Nanobody variants against a lophotrochozoan O-methyltransferase domain-containing protein

Target sequence: GVFTGMSAMGIALVLPEDGKLVALDINDDYANIGRPFWKKAGVDKKINFIKGPALESLNKLINDGESGTFDFAFIDADKINYDNYYEACLKLVRSGGIIAIDNTLWDGRVYDPTANDTTTNIIRRLNEKILKDERVYVSLLVIGDGTTLCFKK

Starting nanobody, numbered sequentially like the target: EVQLVESGGGLVQPGGSLRLSCAASGSISIIEIMAWYRQAPGKGRELVAGIERDGSTLYADSVKGRFTISRDNAKNTLYLQMNSLRPEDTAVYYCAFLVPRGSLFSASAYWGQGTLVTVSS

A model of the two together, with the target as the first chain:
């Protein structure tokens, strides 16, 4: 079908043998249920899953010399840190790699002039930043609550 | 909202059999993975068996050949036939469903409350 429910596994399957991805999620249930199946498919070592808050973990990867070594990054963790996650993932992902950021329409609140909470403003500012960011090509997929794909130049 | 309800647990003698069921309620159109996990006292939760939408199965080595997982996609129901039960199979058994969230890259996990299986003479 169109939806496999194992998006990290699907991406890992099409990566080269030495390819890798990083996935940030506020909840680790997806990884806990999925990892045995990642192992069955032979892609578990391509998937670096980080339960949020993830900034310390991402900075450790950068400090350990892993900048530019990832093919794909997926951001679906705590929204308050989205800008920080975007910047860290932009360092970690190689030229030609992809950063996918989930929930970037934030249930329509980014376009609601009465929505002024911290989280909405963070997502709104990040969307504006990415639109003007010359380091990436940008595509917004209007699926679910919005997924922004940033193709690193 | 999705709710998972397990049934079929109980007390059984070694060598006996039990059949566990797990039914989902609520608005679910597609469930990619259905799985049974178990947790014995003092231990972490471990995979027992899983089944993908296409029928592909995965079993823990400790249960292979004794347990059979199956799913009914029309009823959103998961089954575990447990034969040749041993005292080390004693645990709380949890069902888990992995369901796409509609985005390309994420899924939601749902867990049942658990059903106790005790294997004792």
């Amino acid at each position: 079908g169109v939806f496999t429910g194992m998006s990290a596994m699907g991406i890992a399957l099409v990566l080269p043998e030495d390819g890798k991805l990083v996935a940030l999620d506020i909840n680790d249930d997806y990884a806990n249920i999925g990892r045995p199946f990642w192992k069955k498919a032979g892609v578990d070592k391509k998937i670096n899953f980080i339960k949020g808050p993830a900034l310390e973990s991402l900075n450790k990867l950068i400090n350990d010399g892993e900048s530019g070594t990832f093919d794909f990054a997926f951001i679906d963790a705590d929204k308050i840190n989205y800008d920080n996650y975007y910047e860290a993932c932009l360092k970690l992902v190689r030229s030609g790699g992809i950063i996918a950021i989930d929930n970037t329409l934030w249930d329509g609140r980014v376009y609601d002039p009465t929505a002024n909470d911290t989280t909405t403003n963070i997502i709104r500012r990040l969307n504006e930043k990415i639109l003007k960011d010359e380091r990436v090509y940008v595509s917004l997929l209007v699926i679910g609550d919005g997924t922004t794909l940033c193709f690193k130049k | 909202e999705v709710q998972l309800v397990e049934s079929g647990g109980g007390l059984v003698q070694p060598g006996g059999s039990l059949r566990l069921s797990c039914a989902a309620s609520g608005s679910i159109s597609i469930i990619e993975i259905m799985a049974w996990y178990r947790q014995a006292p003092g231990k972490g939760r471990e995979l027992v068996a899983g089944i993908e939408r296409d029928g592909s199965t995965l079993y823990a080595d400790s249960v292979k050949g004794r347990f059979t997982i199956s799913r009914d996609n029309a009823k959103n129901t998961l089954y575990l036939q447990m034969n040749s039960l041993r005292p080390e199979d004693t645990a709380v058994y949890y069902c888990a469903f992995l369901v796409p969230r509609g985005s390309l890259f994420s899924a939601s996990a749902y867990w049942g409350q658990g059903t106790l299986v005790t294997v004792s003479s």

All structures and mutation effects described here were predicted by computation, not measured.

1. A107S changed a CDR3 alanine that packed on target Y30. Set against the starting design, the variant was predicted to be an equivalent binder and was not kept. Serine still lay against Y30, and binder L104 picked up target F3. The added hydroxyl apparently offered little at this spot.

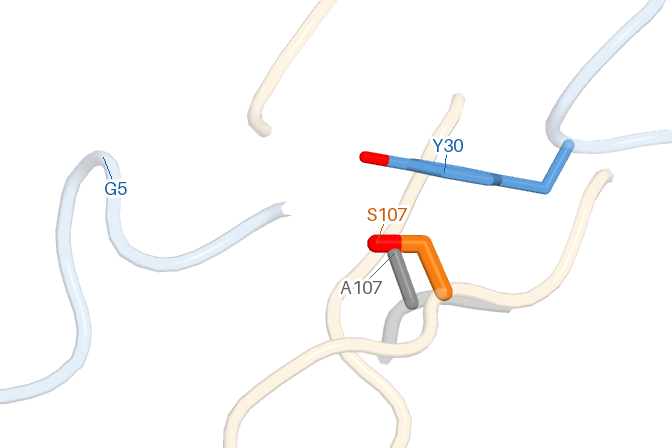
A107S near target G5 and Y30, with the old side chain in gray, the new one in orange and target residues in blue. These views use one predicted model apiece and draw its polar contacts as dashes; the text follows the consensus of the predictions, so the two can differ.

2. G50S added a side chain to a CDR2 glycine that only grazed target F37. The prediction marked it as probably a much worse binder, and it was dropped. No reliable complex was obtained. One possibility is that even a small polar group crowds the space beside the F37 ring.

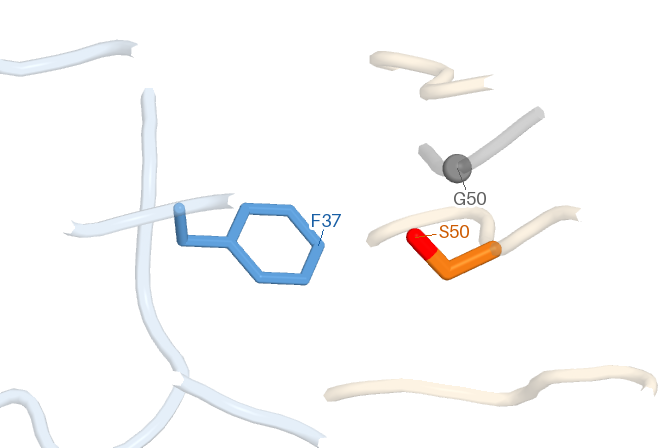
G50S beside target F37.

3. T57F/A107H altered a CDR2 residue whose backbone hydrogen-bonded to target K40, along with the alanine on target Y30. With this pair, the binder was predicted to bind more tightly, and it became the parent. H107 reached target S7 as well as Y30, binder L47 gained target F37, and F57 had no consistent contact. A ring bridging the target's N-terminal loop and Y30 is a plausible explanation, though the two mutations were not separated.

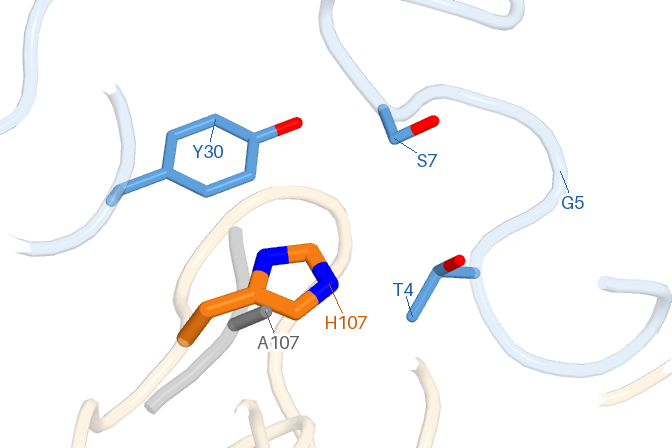
A107H with target T4, G5, S7 and Y30.

4. A109G removed a CDR3 methyl group that packed on target D29. The variant was a stronger predicted binder than the parent and replaced it. Glycine only brushed target D29 and I33, but hydrogen bonds appeared from binder S56 to target K40, H107 to Y30 and W111 to D29. Losing the methyl may have let CDR3 settle closer to this helical surface.

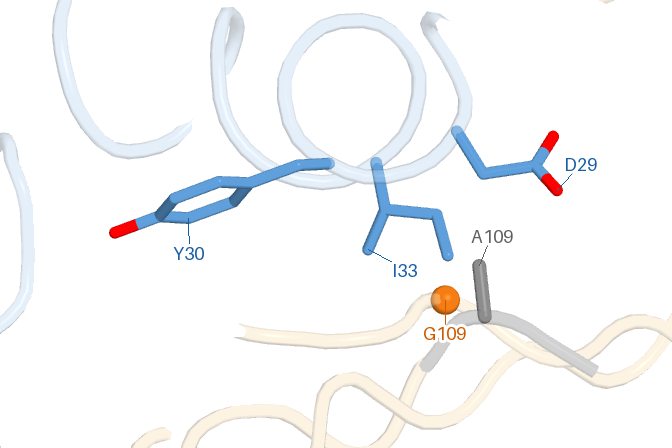
A109G with target D29, Y30 and I33.

5. I33T/F57Y/Y110P changed three binder residues. I33, in CDR1, packed on the target's own I33 and F37; F57 made a backbone hydrogen bond to target K40 in this parent; and Y110, in CDR3, skimmed target I33. The combination was predicted to be far worse and was discarded. It had no dependable pose. Threonine may have weakened a hydrophobic contact, or proline may have distorted CDR3, but no single mutation can be blamed.

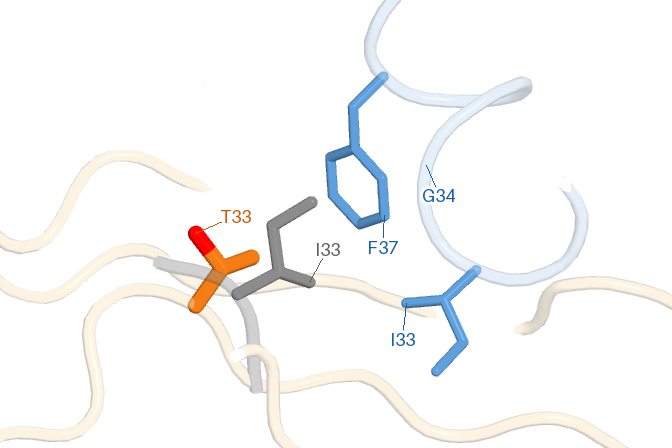
I33T with target I33, G34 and F37, the variant laid onto the parent's pose.

6. L104Y/Y110S replaced a CDR3 leucine that shared a backbone hydrogen bond with target M6, and the tyrosine at the edge of target I33. With these mutations, predicted binding was much less tight, and the parent stayed. The binder could not be placed with confidence. Tyrosine may be too bulky at 104, or Y110 may support the loop despite its slight target contact.

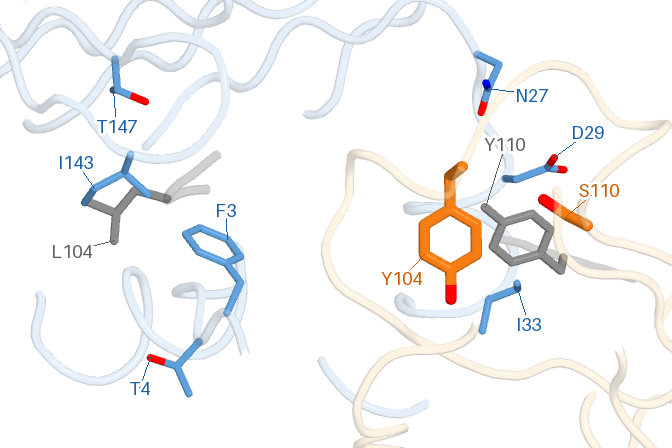
L104Y/Y110S laid onto the parent's pose, with target residues including F3, T4, D29, I33 and I143.

7. L58K/S103F changed a CDR2 leucine lying on target P36, F37 and K40, and a CDR3 serine hydrogen-bonded to target D102. The variant was a far weaker predicted binder and was set aside. Its placement was uncertain. Lysine would bring positive charge to a largely hydrophobic patch beside K40, and phenylalanine might not fit in the serine's space; either could account for the result.

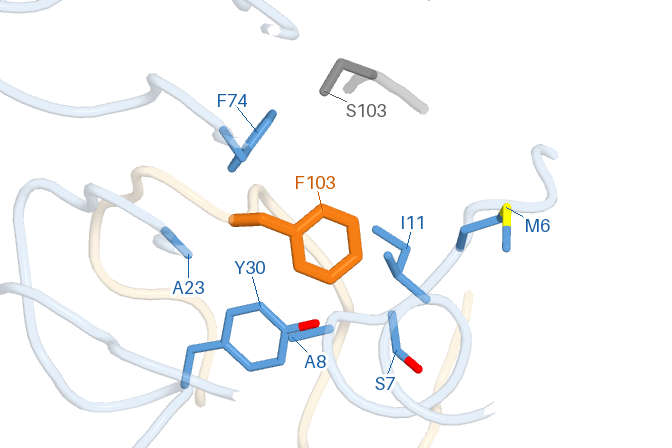
S103F laid onto the parent's pose, with target residues including M6, S7, I11, Y30 and F74.

8. L98V/S103G/H107F changed three CDR3 residues. L98 packed on target Y30, S103 hydrogen-bonded to target D102, and H107 touched target S7 and Y30, with a hydrogen bond to the latter. The prediction pointed to a better binder, and this became the parent. V98 covered target Y30 and I33, G103 made only light contacts, and F107 spread across target G5, M6, S7 and Y30. Binder E32 gained a hydrogen bond to target S7, P100 packed on T4, and G102 bonded backbone to backbone with G144, while the S56 bond to K40 was lost. Together, the mutations seem to have fitted CDR3 more closely against the target's loops.

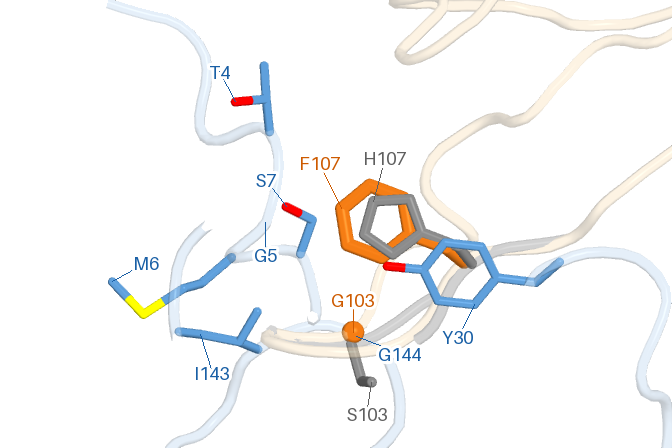
H107F and S103G with target T4 to S7, Y30, I143 and G144.

9. S56T/G103R/L104K involved a CDR2 serine near target K40, the glycine lightly touching target F3, G5, D102, I143 and G144, and the leucine packed on target F3 and T147 and backbone-bonded to M6. The binder was predicted to hold the target much less tightly, and the variant was dropped. T56 remained marginal. R103 formed a salt bridge with target D107 and a backbone bond with D145, while K104 sat near the like charge of target K79. Binder F105 lost target I11, and the hydrogen bonds to S7 and G144 disappeared. The two long, charged side chains probably displaced the loop, at a cost the salt bridge could not repay.

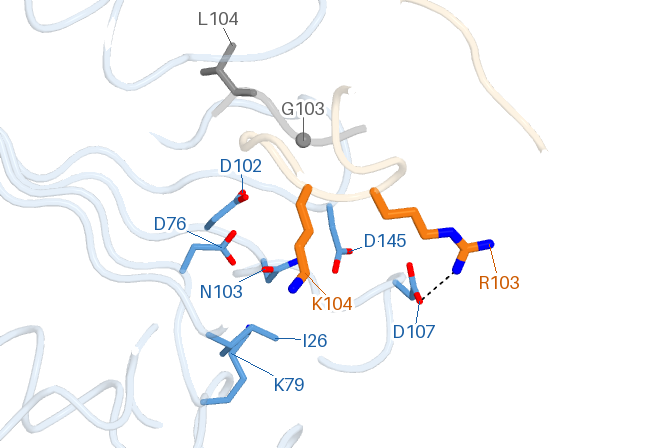
L104K and G103R with target residues including K79, N103, D107 and D145, the parent laid onto the variant's pose.

10. A35V enlarged a CDR1 alanine that packed on target F37. This variant was a far weaker predicted binder than the parent and was not kept. Valine still touched F37 and binder L104 gained target I143, but binder I30, E32 and R53 lost their contacts with target T4 and S7. The extra bulk may have shifted the binder away from the N-terminal loop.

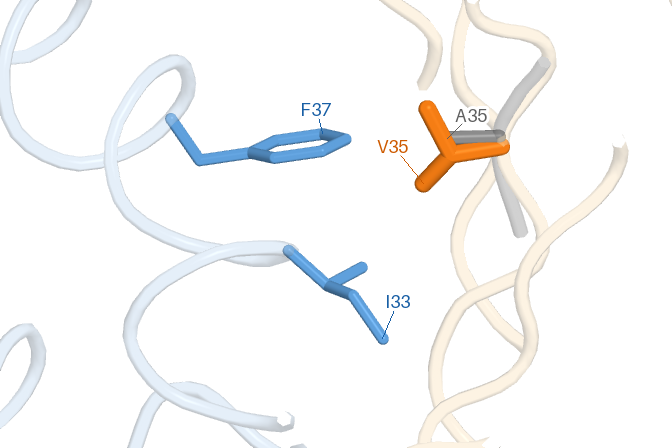
A35V with target I33 and F37.

11. F97S removed a CDR3 ring at a position with only glancing contact to target I33. The prediction suggested a neutral change, and the parent was retained. Serine made the same slight contact, so the ring probably contributed little to the interface.

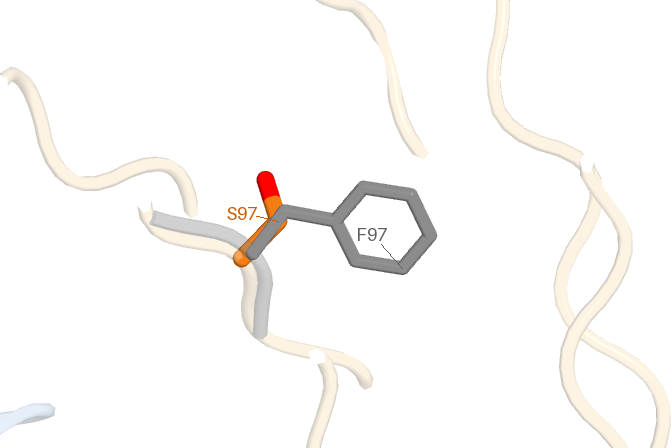
F97S, with no target residue close enough to be drawn.

12. F107P replaced the ring lying across target G5, M6, S7 and Y30. With proline, the binder was expected to bind much less tightly, and the mutation was dropped. P107 kept S7 and Y30 but not G5 or M6. Binder I30 and P100 also left target T4, and E32 lost its bond to S7. Proline probably both covered less surface and constrained the CDR3 backbone unfavorably.

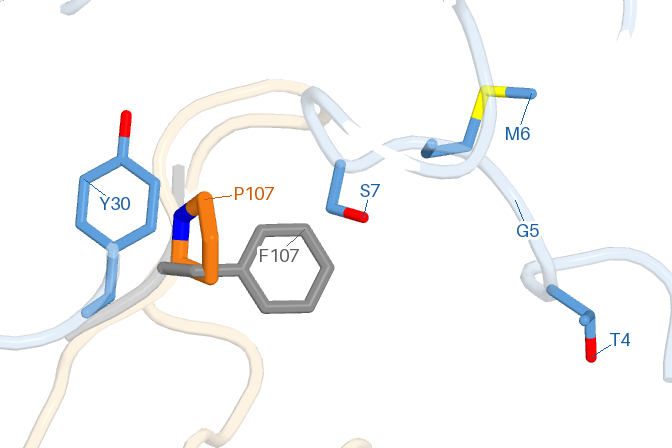
F107P with target T4 to S7 and Y30.

13. F105L/F107N/G109K altered F105, which sat among target M6, I11, F72, F74, A100, T147 and L149, together with F107 on the N-terminal loop and Y30, and G109 beside target D29, Y30 and I33. The variant was predicted to be a far weaker binder and was discarded. No trustworthy pose emerged. Leucine could underfill the hydrophobic pocket, asparagine would give up ring packing, and lysine could crowd the helix, but their separate effects are unknown.

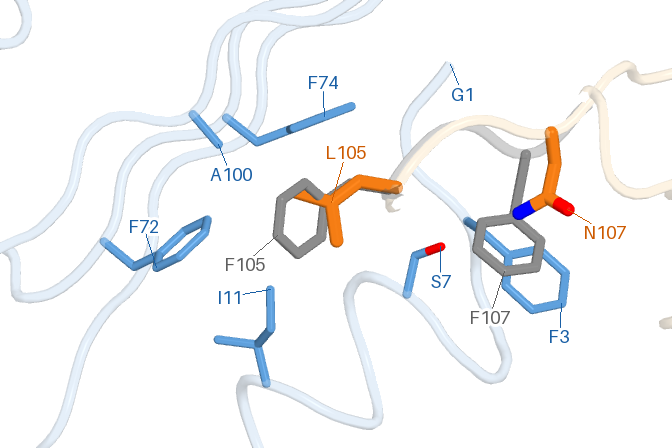
F105L and F107N with target residues including F3, S7, I11, F72, F74 and A100.

14. I30L/R53F/F107H changed a CDR1 isoleucine packed on target T4, a CDR2 arginine hydrogen-bonded to T4, and the phenylalanine spanning target G5 to S7 and Y30. It was predicted to be a worse binder, so the parent stood. L30 and F53 both packed on T4. H107 hydrogen-bonded to the T4 backbone and kept S7 and Y30, but no longer packed on G5 or M6. That reduced coverage or the loss of the arginine's hydrogen bond may explain the decline.

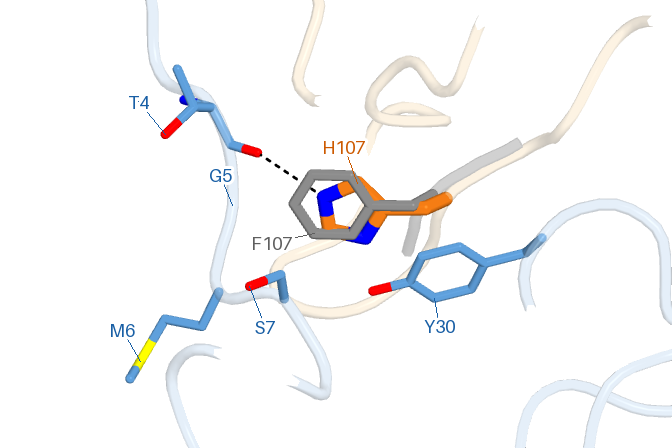
F107H with target T4 to S7 and Y30.

15. V98L restored the original leucine where valine packed on target Y30 and I33. With this mutation alone, predicted binding was less tight, and valine stayed. Leucine touched only Y30, while binder P100 lost target T4, G102 lost G144 and F105 lost L149. The shorter, branched valine seems to position the rest of CDR3 better.

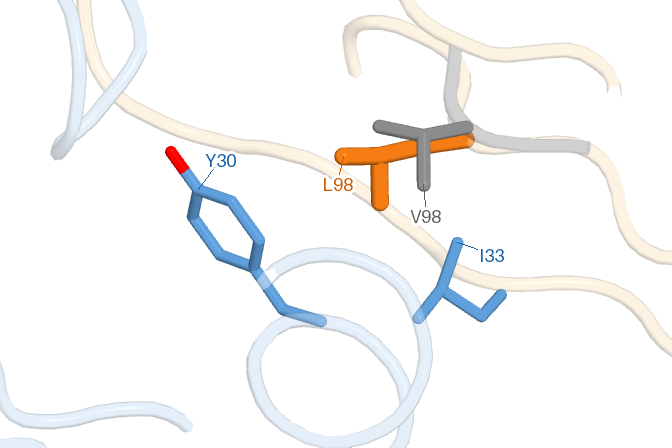
V98L with target Y30 and I33.

16. V98L/G109A reverted both the valine on target Y30 and I33 and the glycine lightly touching those residues and D29. The variant was a far weaker predicted binder and was not kept. L98 touched Y30 and I33, A109 packed on D29, and binder I33 gained target I33. However, binder I30, E32 and A35 lost target T4, S7 and F37, respectively. The drop exceeded that for V98L alone, supporting the idea that even a methyl at 109 hinders the fit.

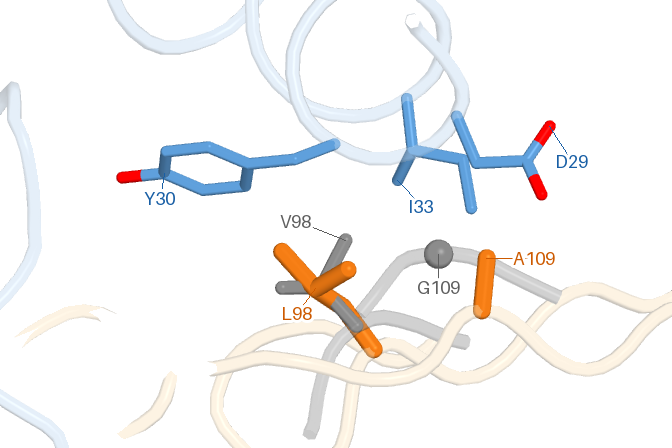
V98L/G109A with target D29, Y30 and I33.

17. R53K/R101M/S106A replaced three polar binder residues. R53 hydrogen-bonded to target T4, CDR3 R101 formed salt bridges with target D25 and D76, and CDR3 S106 hydrogen-bonded to target D76 and D102. The prediction indicated a roughly neutral change, and the parent was retained. K53 and A106 kept only faint contacts, and M101 had no stable partner. The lost bonds may have added little overall, perhaps because polar groups must give up water to form them.

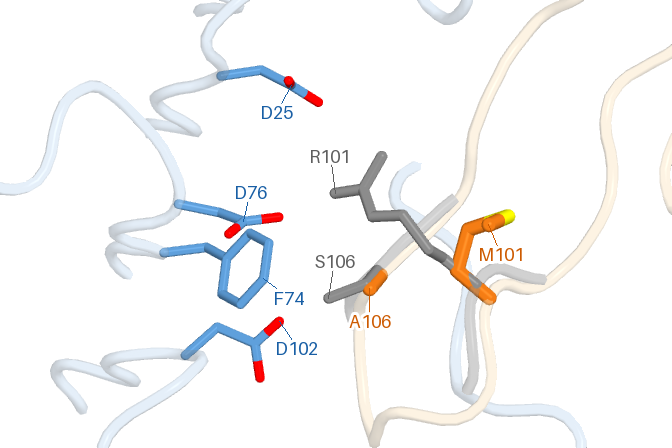
S106A and R101M with target D25, F74, D76 and D102.

18. F107A trimmed the ring on target G5, M6, S7 and Y30 back to the starting alanine. With it, the binder was predicted to bind less tightly, and the parent was kept. Alanine reached only Y30, and binder R53 lost its hydrogen bond to target T4. As a single mutation, this supports a contribution from the phenylalanine itself, probably through its reach to the N-terminal loop.

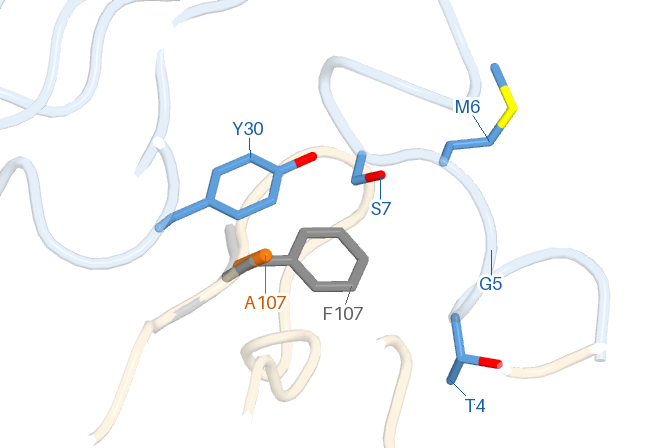
F107A with target T4 to S7 and Y30.

The best design was variant 8, carrying T57F/L98V/S103G/A107F/A109G relative to the start. It was predicted to be a far better binder than the starting nanobody, with a confidently modelled interface.

Final sequence: EVQLVESGGGLVQPGGSLRLSCAASGSISIIEIMAWYRQAPGKGRELVAGIERDGSFLYADSVKGRFTISRDNAKNTLYLQMNSLRPEDTAVYYCAFVVPRGGLFSFSGYWGQGTLVTVSS

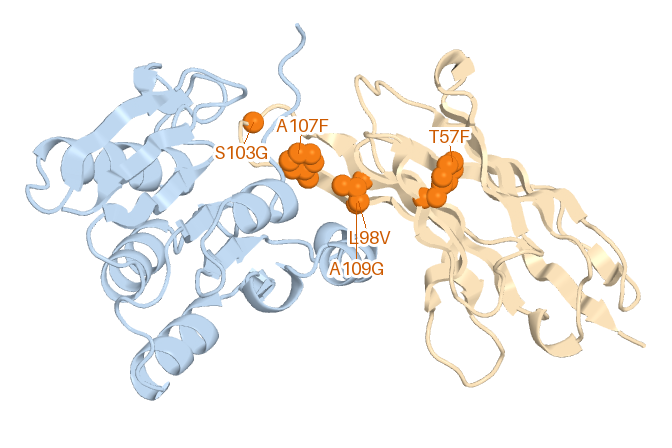
The final complex, with the target in pale blue, the binder in pale orange and side chains that differ from the start as orange spheres.

The predictions favor a binder that covers three neighboring parts of this target with close, mostly nonpolar packing. The first is the pocket lined by target M6, I11, F72, F74, A100, T147 and L149, which held binder F105, with L104 alongside on target F3 and T147. Neither was mutated alone, but every variant that replaced one fared far worse. The second is the N-terminal loop next to target Y30. Here the predictions favor phenylalanine at binder 107 over alanine or proline, with binder I30 and P100 on target T4 and E32 bonded to S7.

The third is the helical surface from target D29 to K40. It suited valine at binder 98, glycine at 50 and 109, and alanine at 35, with hydrophobic I33, L47 and L58 around target F37 and P36. The predictions argue against added bulk at 35, 50, 98 or 109 and, less directly, against large or charged replacements at 103 and 104. The ring at binder 97 and the polar contacts from 101 and 106 to the target's aspartates appeared dispensable, so the predictions favor preserving the fit of CDR3 over adding salt bridges.